The target is an HPt domain-containing protein from Zoogloea.

Target sequence: MSWVTDAFAVLFRHAEDRLTLDELDELSNLAGVASEEAQNLSHICEGLAGLVLADGGSEGPGAGNFQSAASVADLLSHLAHSLDVISGMIDAGQAAQHRAQVLRDQEVPE

Starting minibinder sequence: MDDFLKRADRIDLMFIRFLSILLRGILKSGKPSPEELEVVEKIERLIRKQLKSGVDEEAFDELQKAAEELLEIIEKKK

The predicted pose of the binder on its target:
């Protein structure tokens, strides 16, 4: 299911000893941006829930923003993919942050 | 709906940047095999194309498949 998350974990394990502090910090920063995007998606989902409730009094098409099963399926597929990417970036970025801190704690500038 | 799709595109671009950084680390890991180099070069071409042209769903699917191929090659080396 979460192939992006698994892929990033494996790729990071193979790369982590070769990444510079700057590169590790860049991965950590991207995880922070991913966390911000998760908050943005949460707000969008709250708005979509409101629209679904407005349509929920009618089963007919054309009463609101969700006119077909295909449109809903497409939206949910995009959401699932986006959440997988966010999860993978957060997990691997947190590992990168931890690795960067280990290097800094050793106080051996590279 | 339109706001969501814009966010999904942004997230896909972030995925591409993240993958690019990881690939740099992997290439530094030693002497990659010819098989690994071939797949990494394919991934780099796909990344470069999407960064220039914007996210294309078909090209993104190809990128995912290539990343899975690379993972299989890496896991075999163990």
């Amino acid at each position: 299911m979460s192939w992006v998350t698994d892929a990033f974990a494996v790729l990071f394990r193979h790369a982590e000893d070769r990444l510079t502090l700057d590169e590790l910090d860049e991965l950590s920063n991207l995880a922070g941006v991913a966390s911000e995007e998760a908050q943005n998606l949460s707000h969008i989902c709250e708005g979509l829930a409101g629209l679904v409730l407005a349509d929920g009094g009618s089963e007919g098409p054309g009463a609101g923003n969700f006119q077909s099963a295909a449109s809903v399926a497409d939206l949910l597929s995009h959401l699932a993919h986006s959440l997988d990417v966010i999860s993978g970036m957060i997990d691997a970025g947190q590992a990168a942050q931890h690795r960067a801190q280990v290097l800094r704690d050793q106080e051996v500038p590279e | 709906m339109d706001d969501f799709l814009k966010r999904a595109d942004r997230i896909d671009l972030m995925f591409i940047r993240f993958l690019s950084i990881l690939l740099r680390g992997i290439l530094k890991s030693g002497k990659p095999s010819p098989e690994e180099l071939e797949v990494v070069e394919k991934i780099e071409r796909l990344i470069r194309k999407q960064l220039k042209s914007g996210v294309d769903e078909e090209a993104f699917d190809e990128l995912q498949k290539a990343a899975e191929e690379l993972l299989e090659i890496i896991e075999k080396k163990k």

Every structure described here, and every gain, loss or tie, is computed rather than measured.

The A8->V variant, modelled in complex with the target, is seemingly a stronger binder than the starting design. Alanine, on the binder's first helix, only grazes target S82. Valine also brushes target H78, and binder I26 picks up target H14. The branched side chain may fill a little spare room. This variant becomes the parent, the best design so far and the one on which the next change is made.

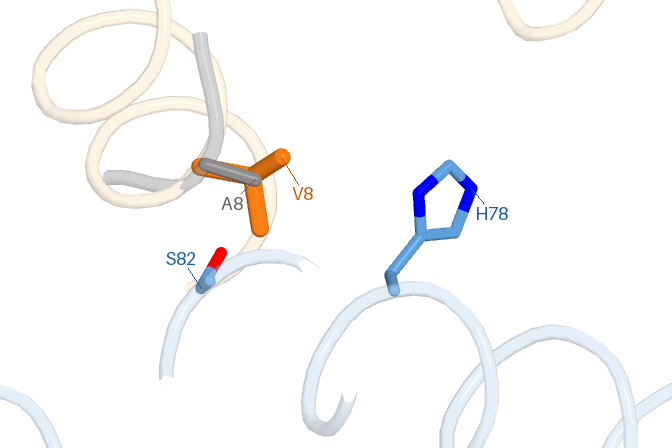
A8->V beside target H78 and S82, with the old side chain gray, the new one orange and target residues blue. These views use one predicted model apiece and draw its polar contacts as dashes; the text goes by what most predictions agree on, which may be fewer bonds.

Relative to the parent, M14->L gives a roughly equivalent predicted binder. Methionine, on the first helix, lies against target V33, A34, E37 and M89. Leucine keeps only V33 and M89, and binder I26 loses target H14. The shorter hydrophobic side chain apparently suffices, but the parent stays as it is.

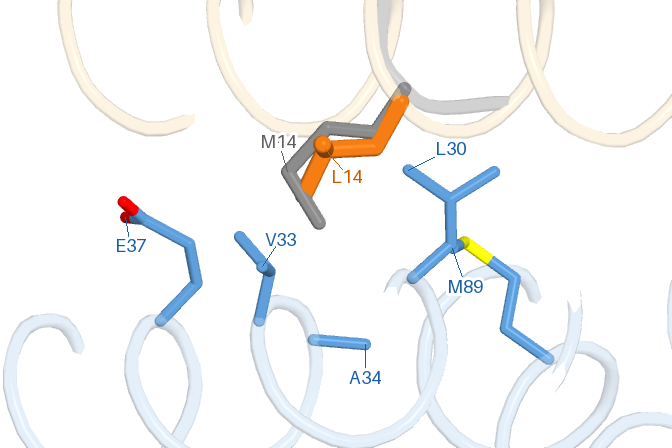
M14->L with target V33, A34, E37 and M89.

In this model, F18->R appears to leave the design worse at binding the target. The first-helix phenylalanine sits among target F8, L27, L30, M89, A92 and G93, of which arginine retains just the leucines. Despite some new contacts elsewhere, binder F4 loses part of its packing and binder R7 its salt bridge to target E37. A charge probably suits this nonpolar pocket poorly, and F18 stays.

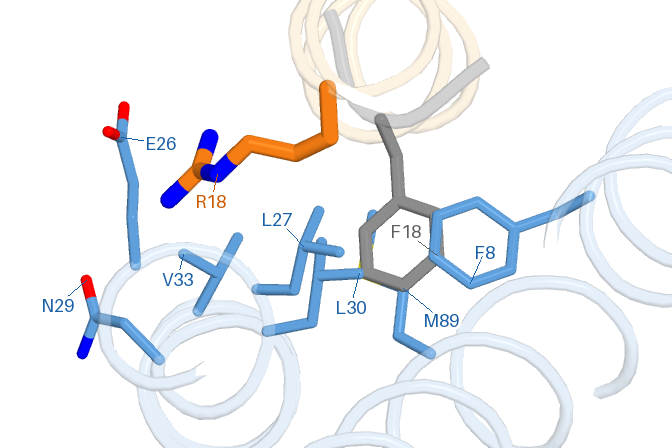
F18->R with target F8, L27, L30 and M89.

The predicted outcome of R17->E for engagement of the target is essentially no change. This first-helix position still rests on target L30, but its salt bridge to target E26 becomes a meeting of like charges. New contacts with target H78, from binder V8 and through a hydrogen bond from binder E57, may offset the cost. The change is not kept.

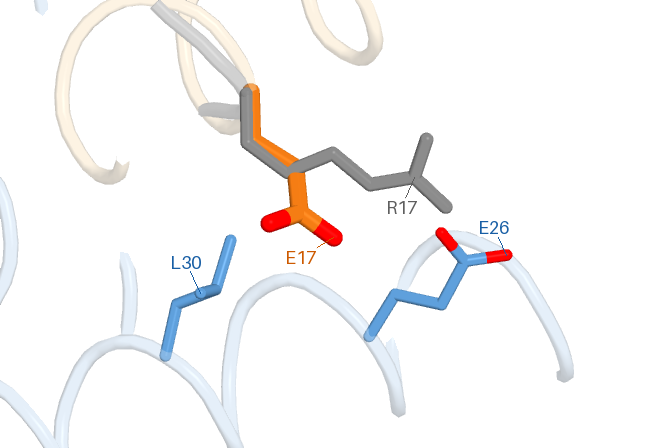
R17->E beside target E26 and L30.

After E68->K, the computed affinity for the target is higher. Glutamate, on the third helix, has no lasting partner on the target, whereas lysine lies against target W3. Binder K28 also gains a hydrogen bond to the backbone of target R18. A long aliphatic chain ending in a positive charge is plausibly the better neighbour for an electron-rich indole ring. K68 joins the parent.

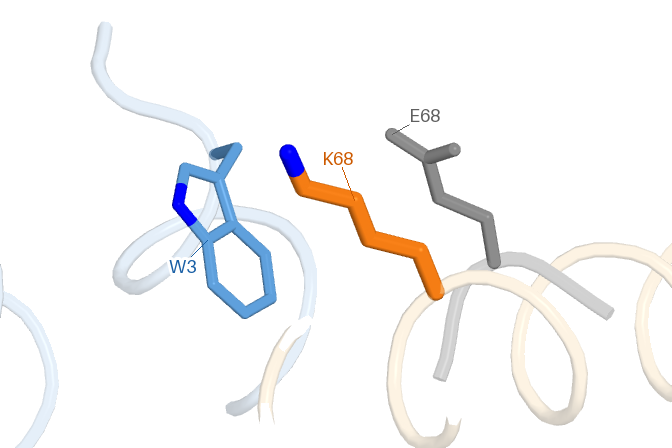
E68->K beside target W3.

If F18->M is made, the design is expected to bind the target less well. Methionine reaches all of the ring's target partners except G93, and binder I21 parts from target E23. These small differences do not clearly account for the decline, and phenylalanine remains.

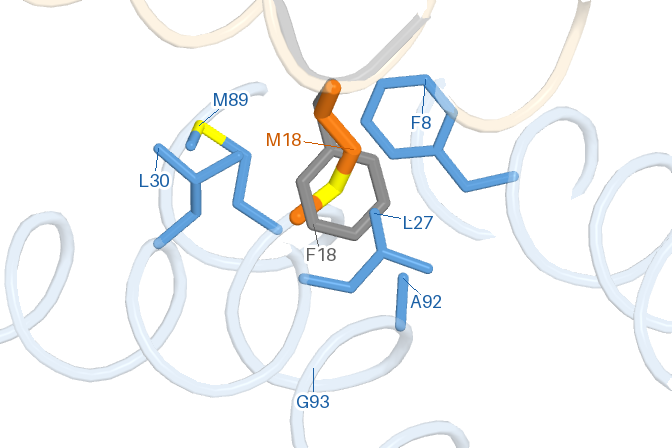
F18->M with target F8, L27, L30, M89, A92 and G93.

The F18->T variant, modelled with the target, seems to bind about as well as the parent. Yet threonine touches only target F8, while binder I21 loses target E23 and binder S29 loses target R18. The contacts do not explain the tie, which cautions against judging this position by the extent of its packing alone. The parent is unchanged.

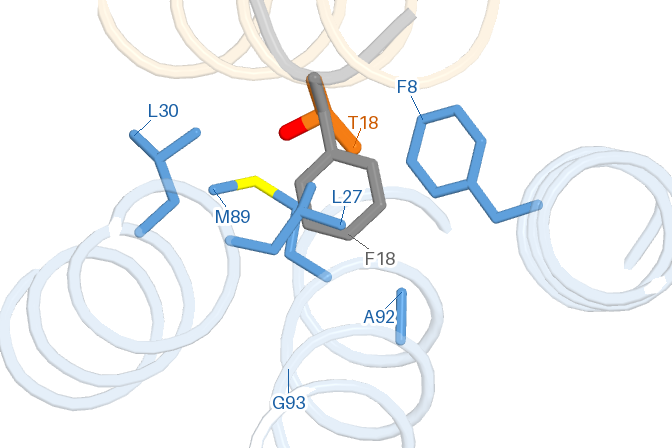
F18->T with target F8, L27, L30, M89, A92 and G93.

Relative to the parent, I26->S makes a poorer predicted binder. Isoleucine, late in the first helix, packs against target L11, while serine merely skims target L11, H14 and A15. Binder L22 gains target L27, and binder F18 loses target G93. A small polar side chain probably leaves L11 poorly covered, and the change is dropped.

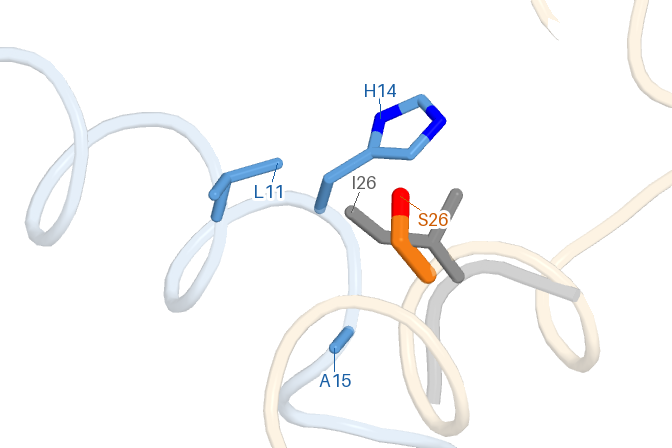
I26->S with target L11, H14 and A15.

In this model, F18->Y appears to leave the design far worse at binding. Tyrosine preserves most of the ring's packing and adds hydrogen bonds to the backbone of target A92 and G93, though binder F15 loses target W3. A hydroxyl at the ring's tip may crowd the pocket, or cost more to strip of water than those bonds repay. The parent keeps F18.

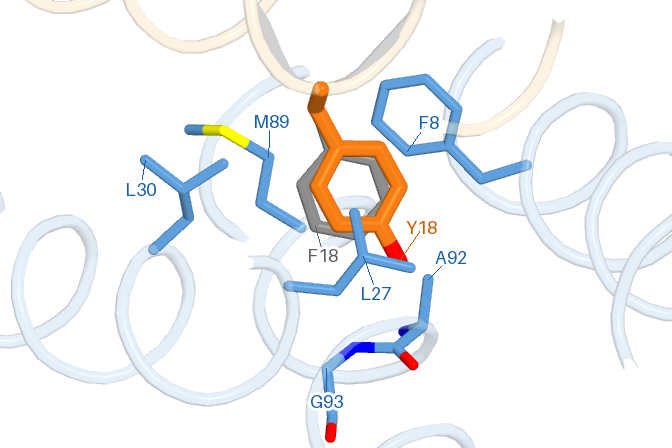
F18->Y with target F8, L27, L30, M89, A92 and G93.

The predicted outcome of D12->S is a loss of binding. Aspartate, on the first helix, hydrogen-bonds to target H81, whereas serine finds no stable partner. Binder L19 gains target F8, apparently without making up the difference. Serine may lack the reach or the charge to hold the histidine, and D12 is retained.

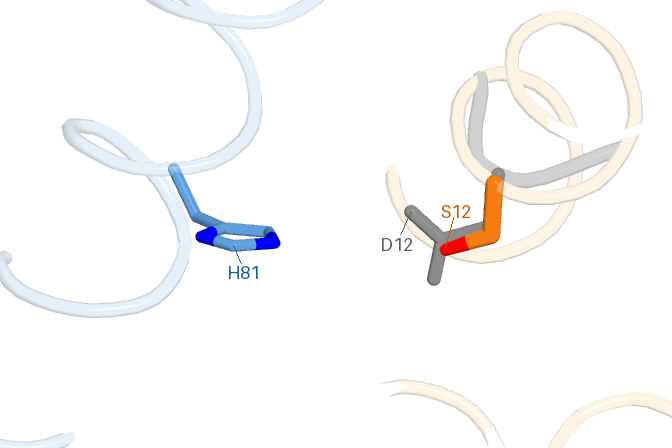
D12->S beside target H81.

After L71->N, the computed affinity is lower. Leucine, on the third helix, covers target A7 and V10, but asparagine meets only V10. Binder A67 and K68 both come away from target W3, although binder R17 gains a salt bridge to target E26. The nonpolar leucine probably helps seat this helix, and it stays.

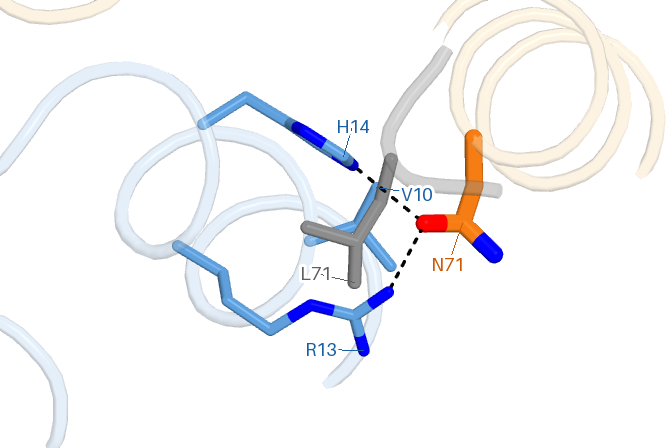
L71->N near target V10, R13 and H14, with the old binder superimposed on the new pose.

If I26->Y is made, the design is expected to bind far better. Tyrosine keeps isoleucine's contact with target L11 and extends to target H14. Around it, binder L19 gains target F8, binder L23 gains target L11, and binder K31 hydrogen-bonds to target H14, while binder S29 and I74 release target R18 and H14, respectively. A broad ring plausibly suits both the leucine and the histidine, though the neighbouring adjustments may contribute. Y26 is carried forward.

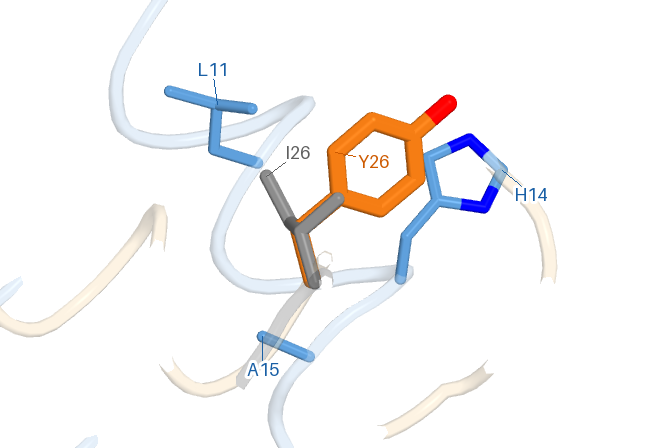
I26->Y with target L11, H14 and A15.

The I21->T variant, modelled in the complex, is seemingly no different as a binder. Isoleucine, on the first helix, leans on target E23, E26 and L27. Threonine keeps E23 and L27 and hydrogen-bonds to E26, while binder M14 gains target L30. This partly polar site seems to accept either chemistry, and the parent keeps I21.

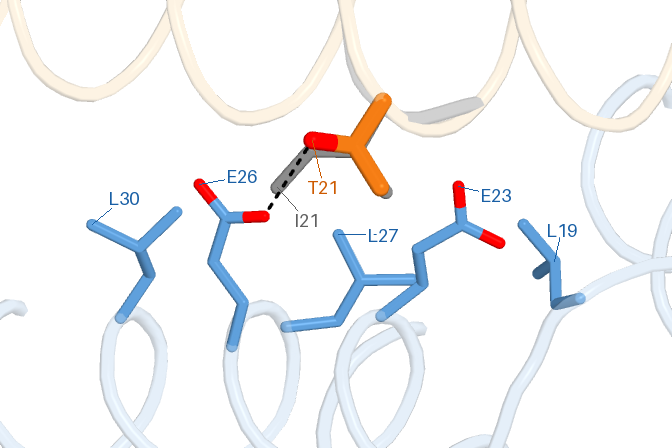
I21->T with target E23, E26 and L27.

Relative to the parent, L23->Y makes a far poorer predicted binder. The first-helix leucine touches target L11, but tyrosine makes no sustained contact with the target. Binder F15 also loses target W3, and binder R24 its salt bridge to target E23. The ring may be too bulky here and disturb how the helix sits. The change is discarded.

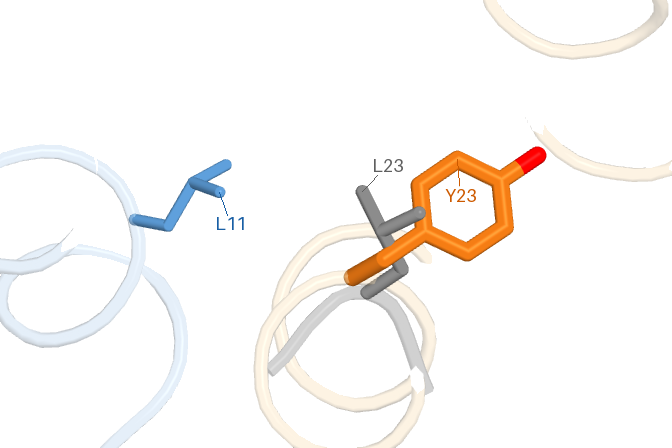
L23->Y beside target L11.

In this model, F18->Y, now made on the parent carrying Y26, appears to leave binding far worse. Tyrosine retains phenylalanine's packing partners and hydrogen-bonds to the backbone of target L27, M89 and G93. However, binder L19, L23 and K31 lose the contacts that arrived with Y26. Accommodating the hydroxyl again seems to exact a price elsewhere, and F18 stays.

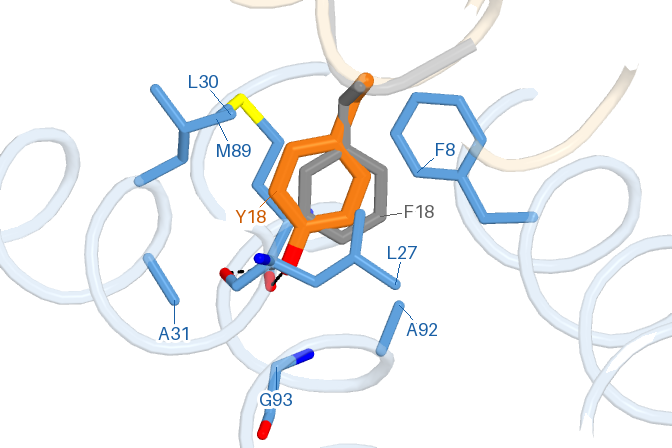
F18->Y with target F8, L27, L30, A31, M89, A92 and G93.

The predicted outcome of M14->L, made on the current parent, is an improvement. Leucine gives up methionine's contact with target E37 but holds V33, A34 and M89, and binder L22 gains target L27. When the same change was neutral, it lost target A34, so the present background may seat it better on this nonpolar patch. L14 is kept.

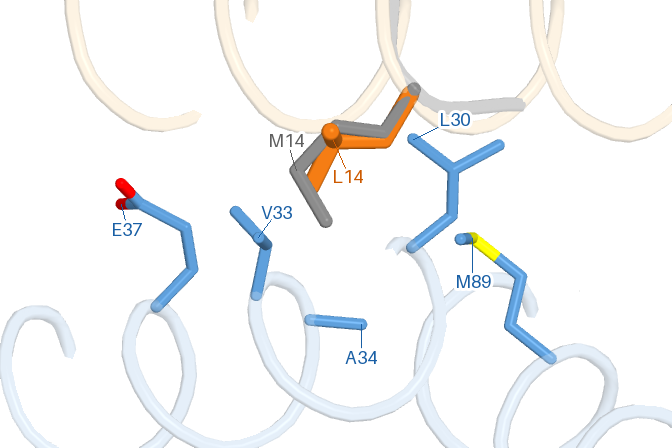
M14->L with target L30, V33, A34, E37 and M89.

The best design overall is A8->V + M14->L + I26->Y + E68->K. It is predicted to bind far better than the starting design, and its interface is modelled with confidence.

Final sequence: MDDFLKRVDRIDLLFIRFLSILLRGYLKSGKPSPEELEVVEKIERLIRKQLKSGVDEEAFDELQKAAKELLEIIEKKK

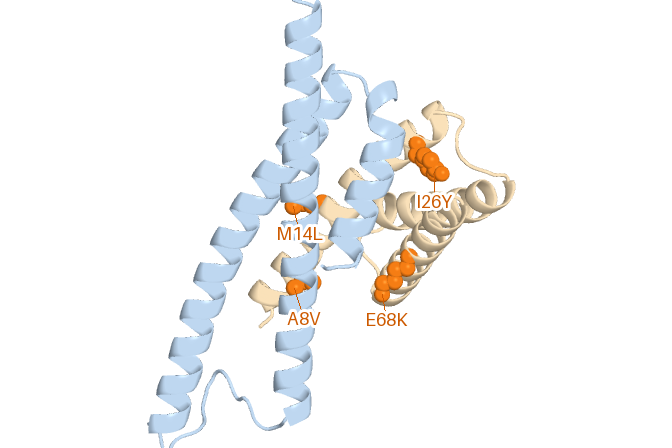
The final complex, with the target pale blue, the binder pale orange and the side chains that differ from the start as orange spheres.

The predictions favor a binder whose first helix lays a long nonpolar face on this target. Binder F4, I11, F15 and L22 supply much of that packing in the model, although none was varied. Along the same helix, the favored choices are valine at 8, leucine at 23, tyrosine at 26 against target L11 and H14, and, once the other kept changes are present, leucine at 14. Nothing tried at binder position 18 surpasses phenylalanine, in the pocket lined by target F8, L27, L30 and M89, though threonine ties with it. On the third helix, the predictions favor lysine at 68 against target W3 and leucine at 71 against target A7 and V10.

Among polar contacts, they favor keeping binder D12 opposite target H81, while tolerating a charge reversal at binder position 17 and threonine at 21. The binder residues they disfavor are serine at 12 or 26, asparagine at 71, arginine or methionine at 18, and above all tyrosine at 18 or 23.